Side-chain changes in a minibinder against a Bacteroidota HTH luxR-type domain-containing protein

The target was an HTH luxR-type domain-containing protein from Bacteroidota, possibly a single domain of it.

Target sequence: MPAIKFSDIASTYNEYLDTLYAYALHLGFDDHTAMDAIHDLFYKLCTQHSSLKEIDNLKFYLFRSLRNRLVDLHRTKRECLSLHLMGEHEGVDLPFQLNVTVEDELIDKEEAEKIREKVENVLSRLTPRQREVIYLRYLQGCSYEEISEIMCMSVAGSRNLVSRSIAKLRVASLATFTIFLMVH

Starting binder sequence: MSKKDISKSSDEELEKELIKILEKASGDKGSEVVDAFEDFLKDLDDGENLNESFIDRLIDLFKMLKKYKKK

Predicted complex (target, then binder):
């Protein structure tokens, strides 16, 4: 008999699809590639495991597996163009963007768009790796150990990256806020 | 050379200067604006208390500032 029931896979897919899809889009992949990678991931889940219970932290496993697949796709496209295959995490440089949505019944759409642009400006001051680590740490609740596995760095490296990202976010926020005040 | 150390010290001094400018530019509301921003910065430092809504909090800070700026 098959090891994992279709109903269990379908339930897991429905539970995690939106989060995995959002992560792939944040990493800079288009809709088609994101969905192909997610479907490949779930096919592997079905064929390589006899039970979902074999997986200690399913959310973490899915995030790591998806990122690894997307890194492989990115690396294949760039392998003949880059000599950065050596170095930390094999020279992979994935764009990562945080999306900002401003909705408030008390302000009009033009005003909301200006605020959105200012917040995006703050976030754009971070490097792609800094934005990704902030997303995993604070928006997805990953531990430093989990981040180190997902992003292929040391645990100490993940702590340092978070710390540097927070320091930069502090200064970028203050600078943008102050400039916004000074411009009439 | 200690470029990294100098950069970190420079960032801390820049932050202090920006807070002073922010308070001055806010006029009568200066204390309220600085307090709101310091609460946000404190939550960033604590890390453990920063929830999934930190982007929303940043948005709220700009909404607050927009009200004081007067258009």
């Amino acid at each position: 008999m098959p090891a994992i029931k279709f109903s269990d896979i379908a339930s897991t897919y429905n539970e995690y699809l939106d989060t995995l899809y959002a992560y792939a889009l944040h990493l800079g992949f288009d809709d088609h590639t994101a969905m192909d990678a997610i479907h490949d991931l779930f096919y592997k889940l079905c064929t390589q495991h006899s039970s979902l219970k074999e997986i200690d932290n399913l959310k973490f496993y899915l995030f790591r597996s998806l990122r690894n697949r997307l890194v492989d796709l990115h690396r294949t496209k760039r392998e003949c163009l880059s000599l950065h295959l050596m170095g930390e995490h094999e020279g992979v440089d994935l764009p990562f963007q945080l999306n900002v949505t401003v909705e408030d019944e008390l302000i009009d759409k033009e005003e909301a768009e200006k605020i959105r642009e200012k917040v995006e400006n703050v976030l754009s001051r971070l490097t792609p790796r800094q934005r990704e680590v902030i997303y995993l740490r604070y928006l997805q609740g990953c531990s430093y150990e989990e981040i180190s596995e997902i992003m292929c760095m040391s645990v100490a490296g993940s702590r340092n990256l978070v710390s540097r990202s927070i320091a930069k976010l502090r200064v970028a926020s203050l600078a943008t806020f102050t400039i916004f005040l000074m411009v009439h | 050379m200690s470029k990294k150390d100098i950069s970190k010290s420079s960032d801390e001094e820049l932050e202090k200067e920006l807070i002073k400018i922010l308070e001055k530019a806010s006029g009568d509301k200066g204390s309220e604006v600085v307090d709101a921003f310091e609460d946000f910065l404190k939550d960033l430092d604590d890390g453990e208390n920063l929830n999934e809504s930190f982007i929303d909090r940043l948005i709220d800070l700009f909404k607050m500032l927009k009200k004081y700026k007067k258009k």

All structures and binding outcomes described here were predicted by computation, and none was checked by experiment.

The N51K mutant was predicted to bind about as well as the starting design. Binder N51 lay in a loop and only grazed target Y138, and the lysine found no lasting partner. The added charge apparently had nothing to act on, and the starting sequence remained the working design.

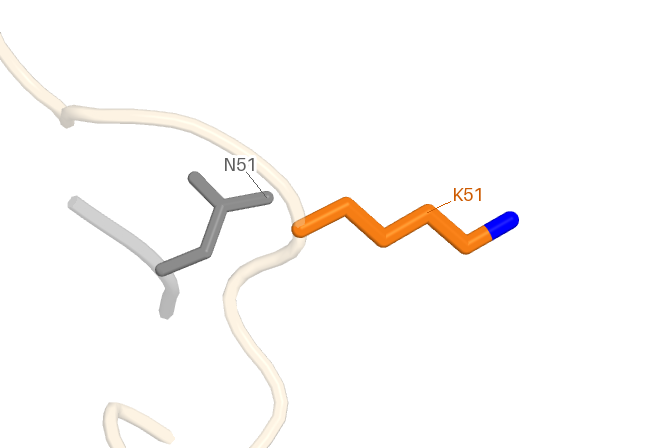
The N51K change, with the old side chain in gray and the new in orange; target residues, blue in other close-ups, were too distant to draw. These views use one predicted model apiece and draw its polar contacts as dashes; a bond that most other predictions lack is treated as absent in the text.

With L50T, predicted affinity was essentially unchanged. The loop leucine had rested against target Y138, a contact that the smaller, more polar threonine gave up, while binder K66 gained a salt bridge to target E111. The leucine contact seemed dispensable, but the change was not kept.

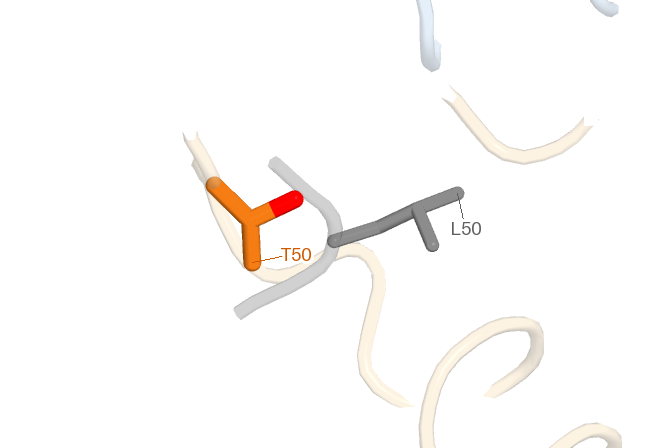
L50T, with the old binder laid onto the new pose and no target residue near enough to draw.

G47E also left predicted binding where it was. The loop glycine had lain at the edge of target Y138, and the glutamate made no steady contact. Binder L44 gained a backbone hydrogen bond with that tyrosine, while binder F62 lost its packing against target F180. Glycine was retained.

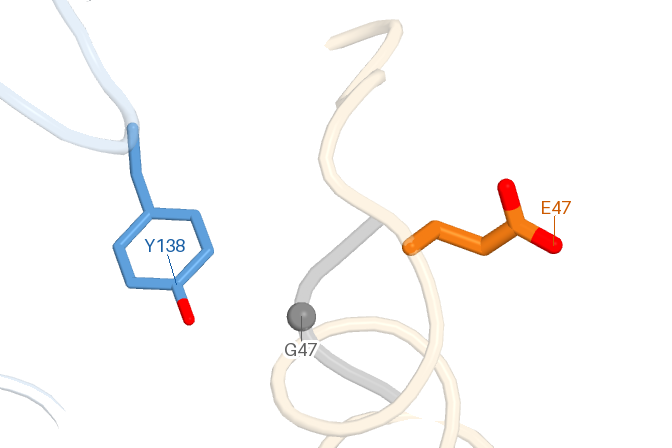
G47E beside target Y138.

The E52R+F62Y mutant was computed to be neutral and was set aside. In the binder loop, arginine lost the glutamate's marginal contacts with target Y138 and L139. In helix 3, F62 had nestled among target I115, K118, V119, T176, F177 and F180. Tyrosine kept much of this largely nonpolar site but no longer packed against V119 or T176.

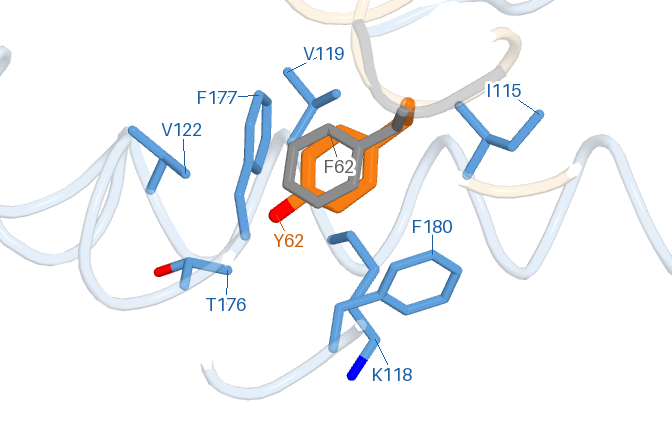
F62Y among target I115, K118, V119, V122, T176, F177 and F180.

L65M neither strengthened nor weakened predicted binding. The helix 3 leucine had covered target F177, F180 and L181, and methionine kept the latter pair. This hydrophobic patch appeared to accept either nonpolar side chain, and the leucine stayed.

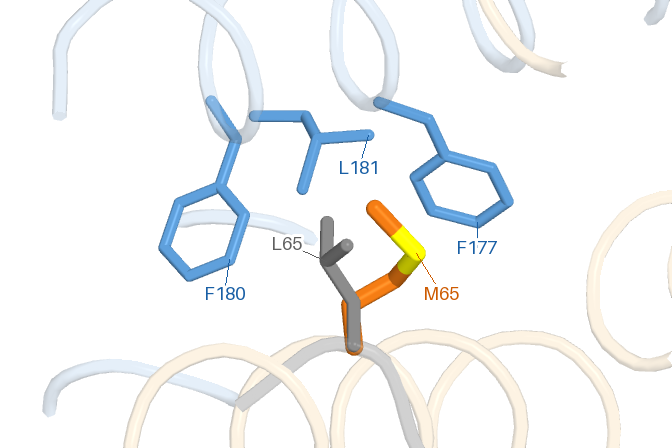
L65M against target F177, F180 and L181.

For L61F+K63I, predicted affinity held level. Both changes lay in helix 3, where phenylalanine met target F177 as the leucine had. Isoleucine gave up the lysine's salt bridge to target D104 but still lay against that residue and reached target I107. New packing may have offset the lost charge pair. Neither change was adopted.

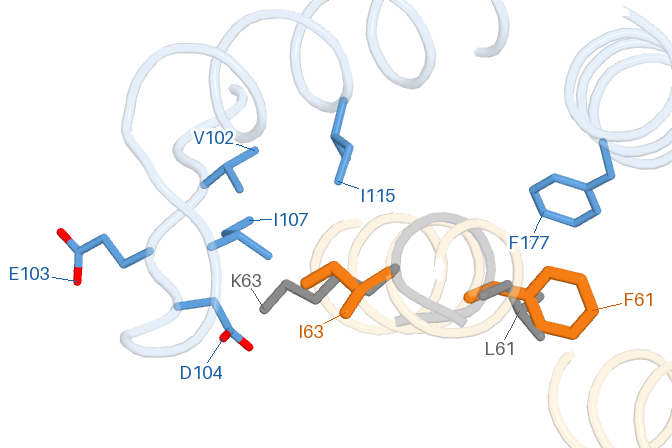
L61F+K63I with target V102, E103, D104, I107, I115 and F177.

The L41M change was predicted to strengthen binding. In helix 2, leucine had packed against target R170 and L174 and made a backbone hydrogen bond with R170. Methionine instead lay against target I166 and R170. The salt bridge to R170 passed from binder D45 to binder E38, and binder L44 exchanged its contact with target I166 for a backbone hydrogen bond with target Y138. The longer, unbranched side chain may have let helix 2 settle more comfortably against the target. This mutant became the working design.

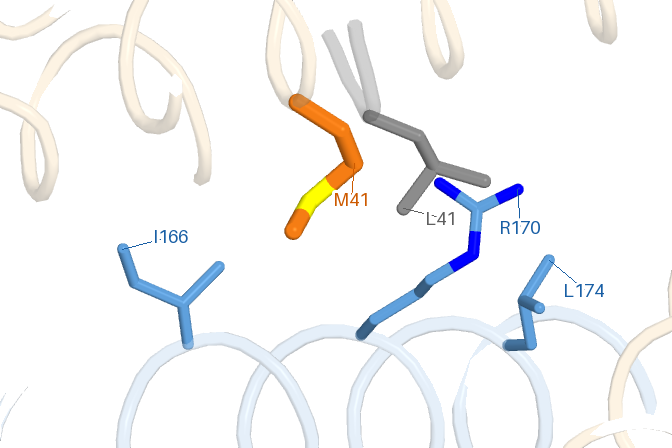
L41M with target I166, R170 and L174.

On that background, D5E made no appreciable difference to predicted binding. Neither acidic side chain at this helix 1 position held a contact with the target, consistent with a conservative change away from the interface. The working design stayed as it was.

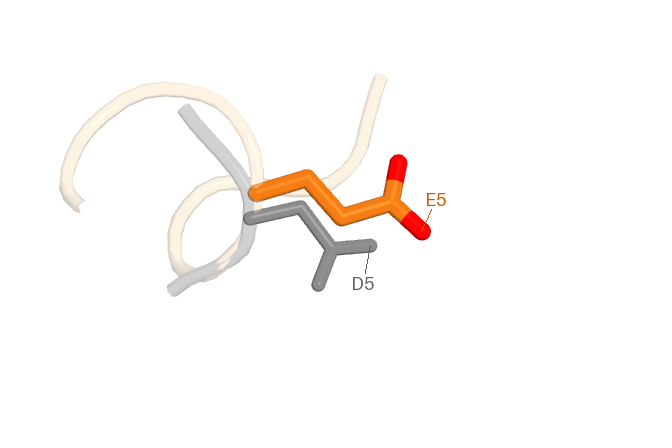
D5E, with no target residue near enough to draw.

When F62Y was made alone, predicted affinity fell. The phenylalanine had contacted target I115, K118, V119, V122, T176, F177 and F180. Tyrosine lost I115 and F180, and binder K66 also came away from F180. A hydroxyl group probably fitted this greasy site poorly, although the neutral result for E52R+F62Y suggested that the cost depended on the rest of the binder. Phenylalanine was retained.

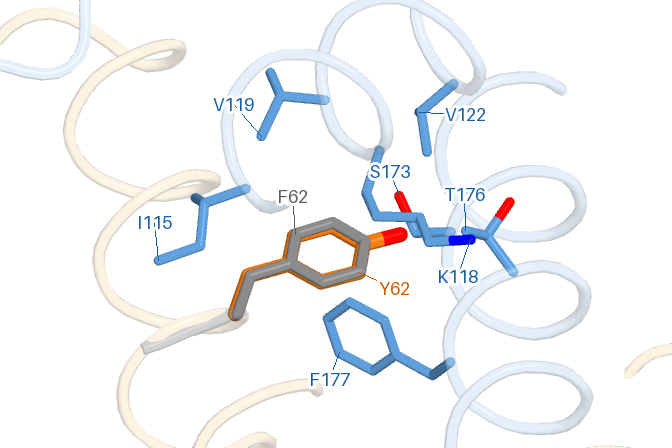
F62Y among target I115, K118, V119, V122, S173, T176 and F177.

The D5E+D45E mutant was computed to be favorable. Position 5 again made no steady contact. In helix 2, D45 had brushed target I166, whereas the longer glutamate brushed target R170. Binder M41 gained packing against target L174 and a backbone hydrogen bond with R170, while helix 1 lost some contacts and picked up target L181. Because D5E alone had been neutral, D45E was the likelier contributor, perhaps through a small adjustment of the helix, since its own faint contact explained little. Both changes were carried forward.

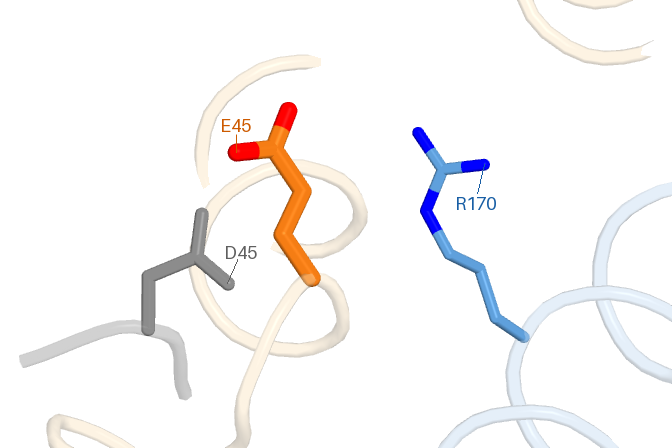
D45E near target R170, with the old binder laid onto the new pose.

L50T+K69R was predicted to bind no better or worse than the working design. Threonine again let go of target Y138. At the end of helix 3, K69 had hydrogen-bonded to the backbone of target F180 and V183, whereas arginine simply packed against target L181 and H184. Those hydrogen bonds did not appear essential, and the pair was not kept.

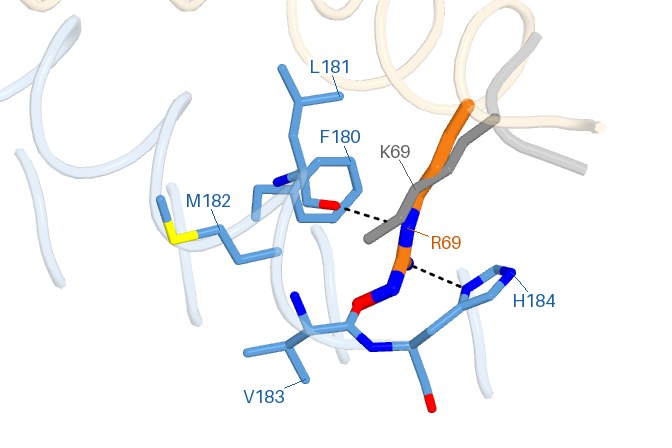
K69R beside target F180, L181, M182, V183 and H184.

With K4A+F40Y, predicted affinity rose. Position 4 in helix 1 had no steady target contact before or after. In helix 2, F40 had scarcely reached target S173, but tyrosine hydrogen-bonded to that serine and packed against both it and target F177. Binder E45 also formed a salt bridge with target R170. A hydroxyl meeting a polar partner offered a plausible explanation, although neither change was tested alone. Both entered the working design.

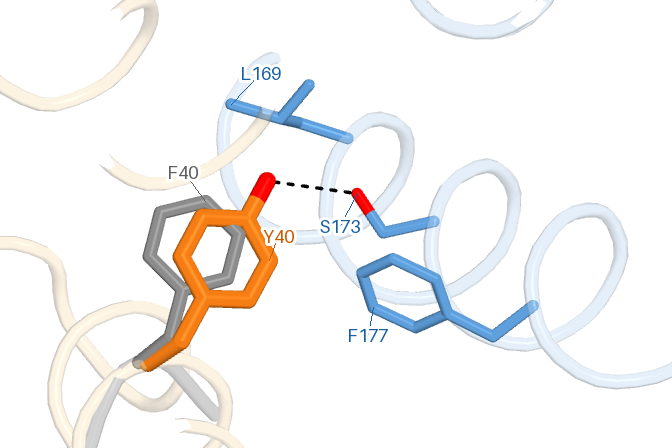
F40Y with target L169, S173 and F177.

The L44Y mutant was predicted to bind far worse and was discarded. The helix 2 leucine had fitted against target I166, L169 and R170. No reliable pose was obtained for the mutant, so the tyrosine's contacts were unknown. Its rigid, polar-tipped ring may have been too large for the space that leucine filled.

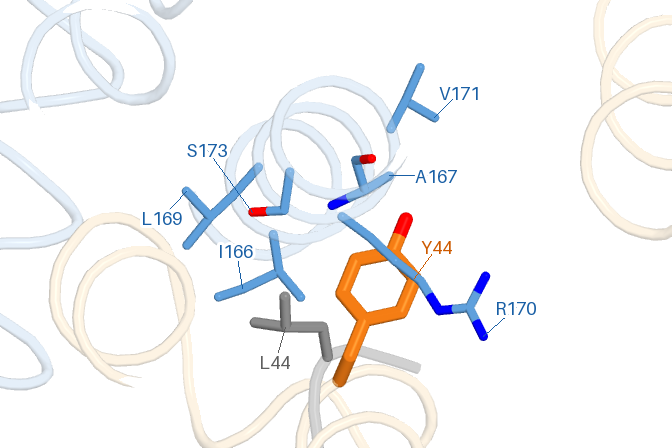
L44Y laid onto the earlier design's pose, with target I166, A167, L169, R170, V171 and S173.

Predicted binding was about the same with K8A. Neither lysine nor alanine at this helix 1 position engaged the target. Binder K69 regained a hydrogen bond to the backbone of target F180 without evident benefit, and the change was not taken up.

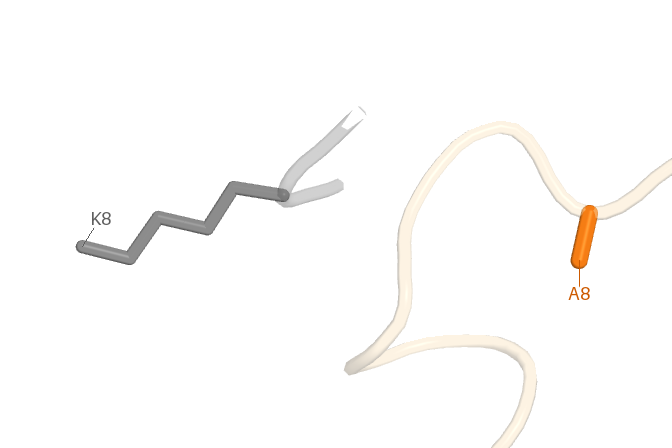
K8A, with the old binder laid onto the new pose and no target residue near enough to draw.

E12N+K69L was computed to be unfavorable. In helix 1, E12 had made no lasting contact, and asparagine only skimmed target R170. Leucine at position 69 lay against target F180, as lysine had. Elsewhere, binder L18 lost target T178 and binder L65 lost target L181. That reduced packing may have mattered, but the changed residues' own contacts did not explain the result, and neither could be singled out. Both were dropped.

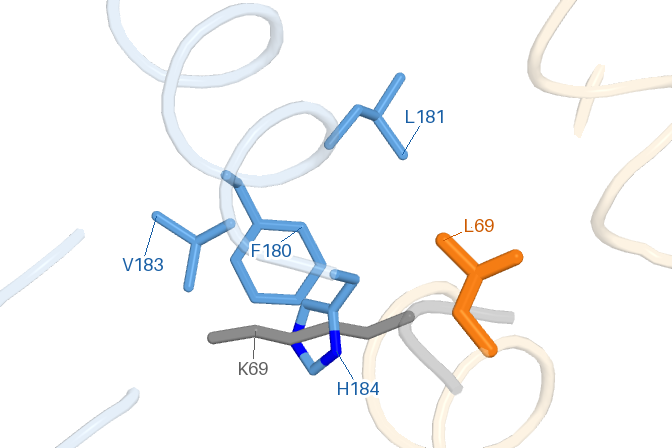
K69L with target F180, L181, V183 and H184.

For L18A+G47P, predicted binding was much weaker. The helix 1 leucine had packed against target T178, whereas alanine made only glancing contact with target L174, T178 and L181. In the loop, proline kept the glycine's backbone hydrogen bond with target Y138 and added contact with target I166. Binder I6 and D11 made new target contacts, suggesting that helix 1 had shifted. Lost hydrophobic bulk, a stiffened loop or both could have been responsible, and the pair was rejected.

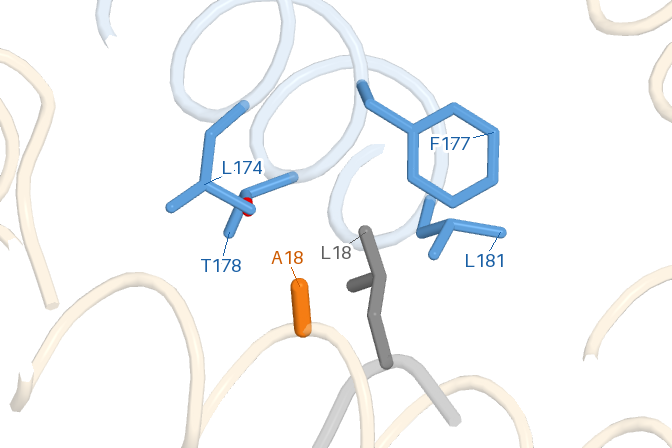
L18A with target L174, F177, T178 and L181.

The K66L change was predicted to weaken binding. The helix 3 lysine had packed against target E111 and F180 and formed a salt bridge with E111. Leucine kept the packing and added target I115 but could not pair with the carboxylate. Binder K70 took up a salt bridge to E111, apparently without making good the loss. Lysine was retained.

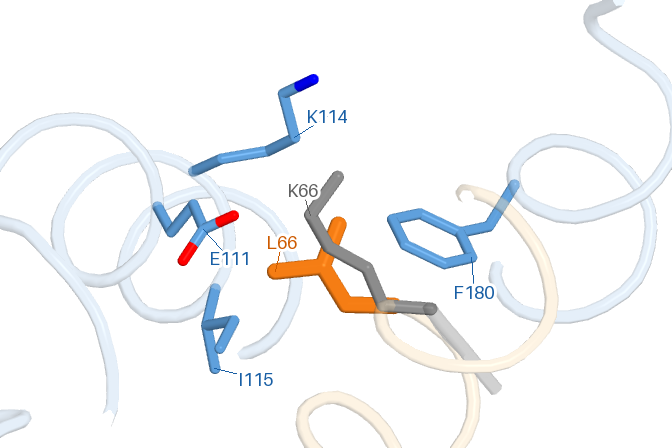
K66L with target E111, K114, I115 and F180.

The best design overall carried K4A+D5E+F40Y+L41M+D45E. It was predicted to bind far better than the starting design, and its interface was modelled with confidence.

Final binder sequence: MSKAEISKSSDEELEKELIKILEKASGDKGSEVVDAFEDYMKDLEDGENLNESFIDRLIDLFKMLKKYKKK

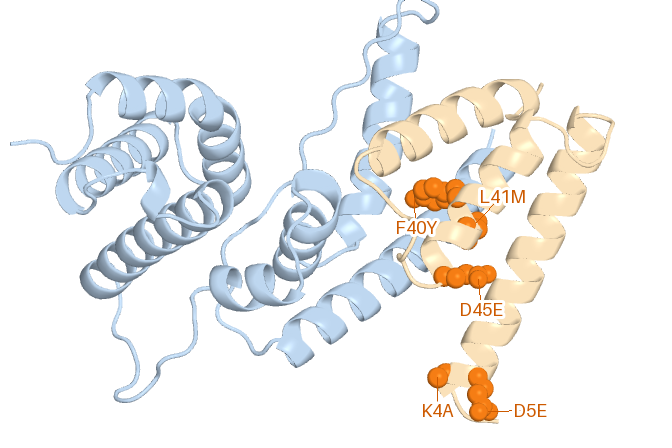
The final complex, with the target in pale blue, the binder in pale orange and the side chains that differ from the start as orange spheres.

Taken together, the predictions favored a hydrophobic face on binder helices 2 and 3, with polar groups placed where the target offered partners. In helix 2, this meant a flexible methionine at position 41 against target R170 and L174, and leucine at 44 against target I166, L169 and R170. Tyrosine at 40 hydrogen-bonded to target S173 and glutamate at 45 paired with target R170, although each arrived with a second change. In helix 3, nonpolar F54, L58, I59, L61, F62 and L65 covered the target's hydrophobic surface, with F62 reaching from target I115 to F180. Lysine was preferred at 66, opposite target E111.

Changes at binder positions 50 to 52, and lone changes at 5 and 8, offered no predicted gain. The predictions argued against tyrosine at 44, an added hydroxyl at 62 and leucine in place of the charge at 66. They also disfavored E12N+K69L and, more strongly, L18A+G47P.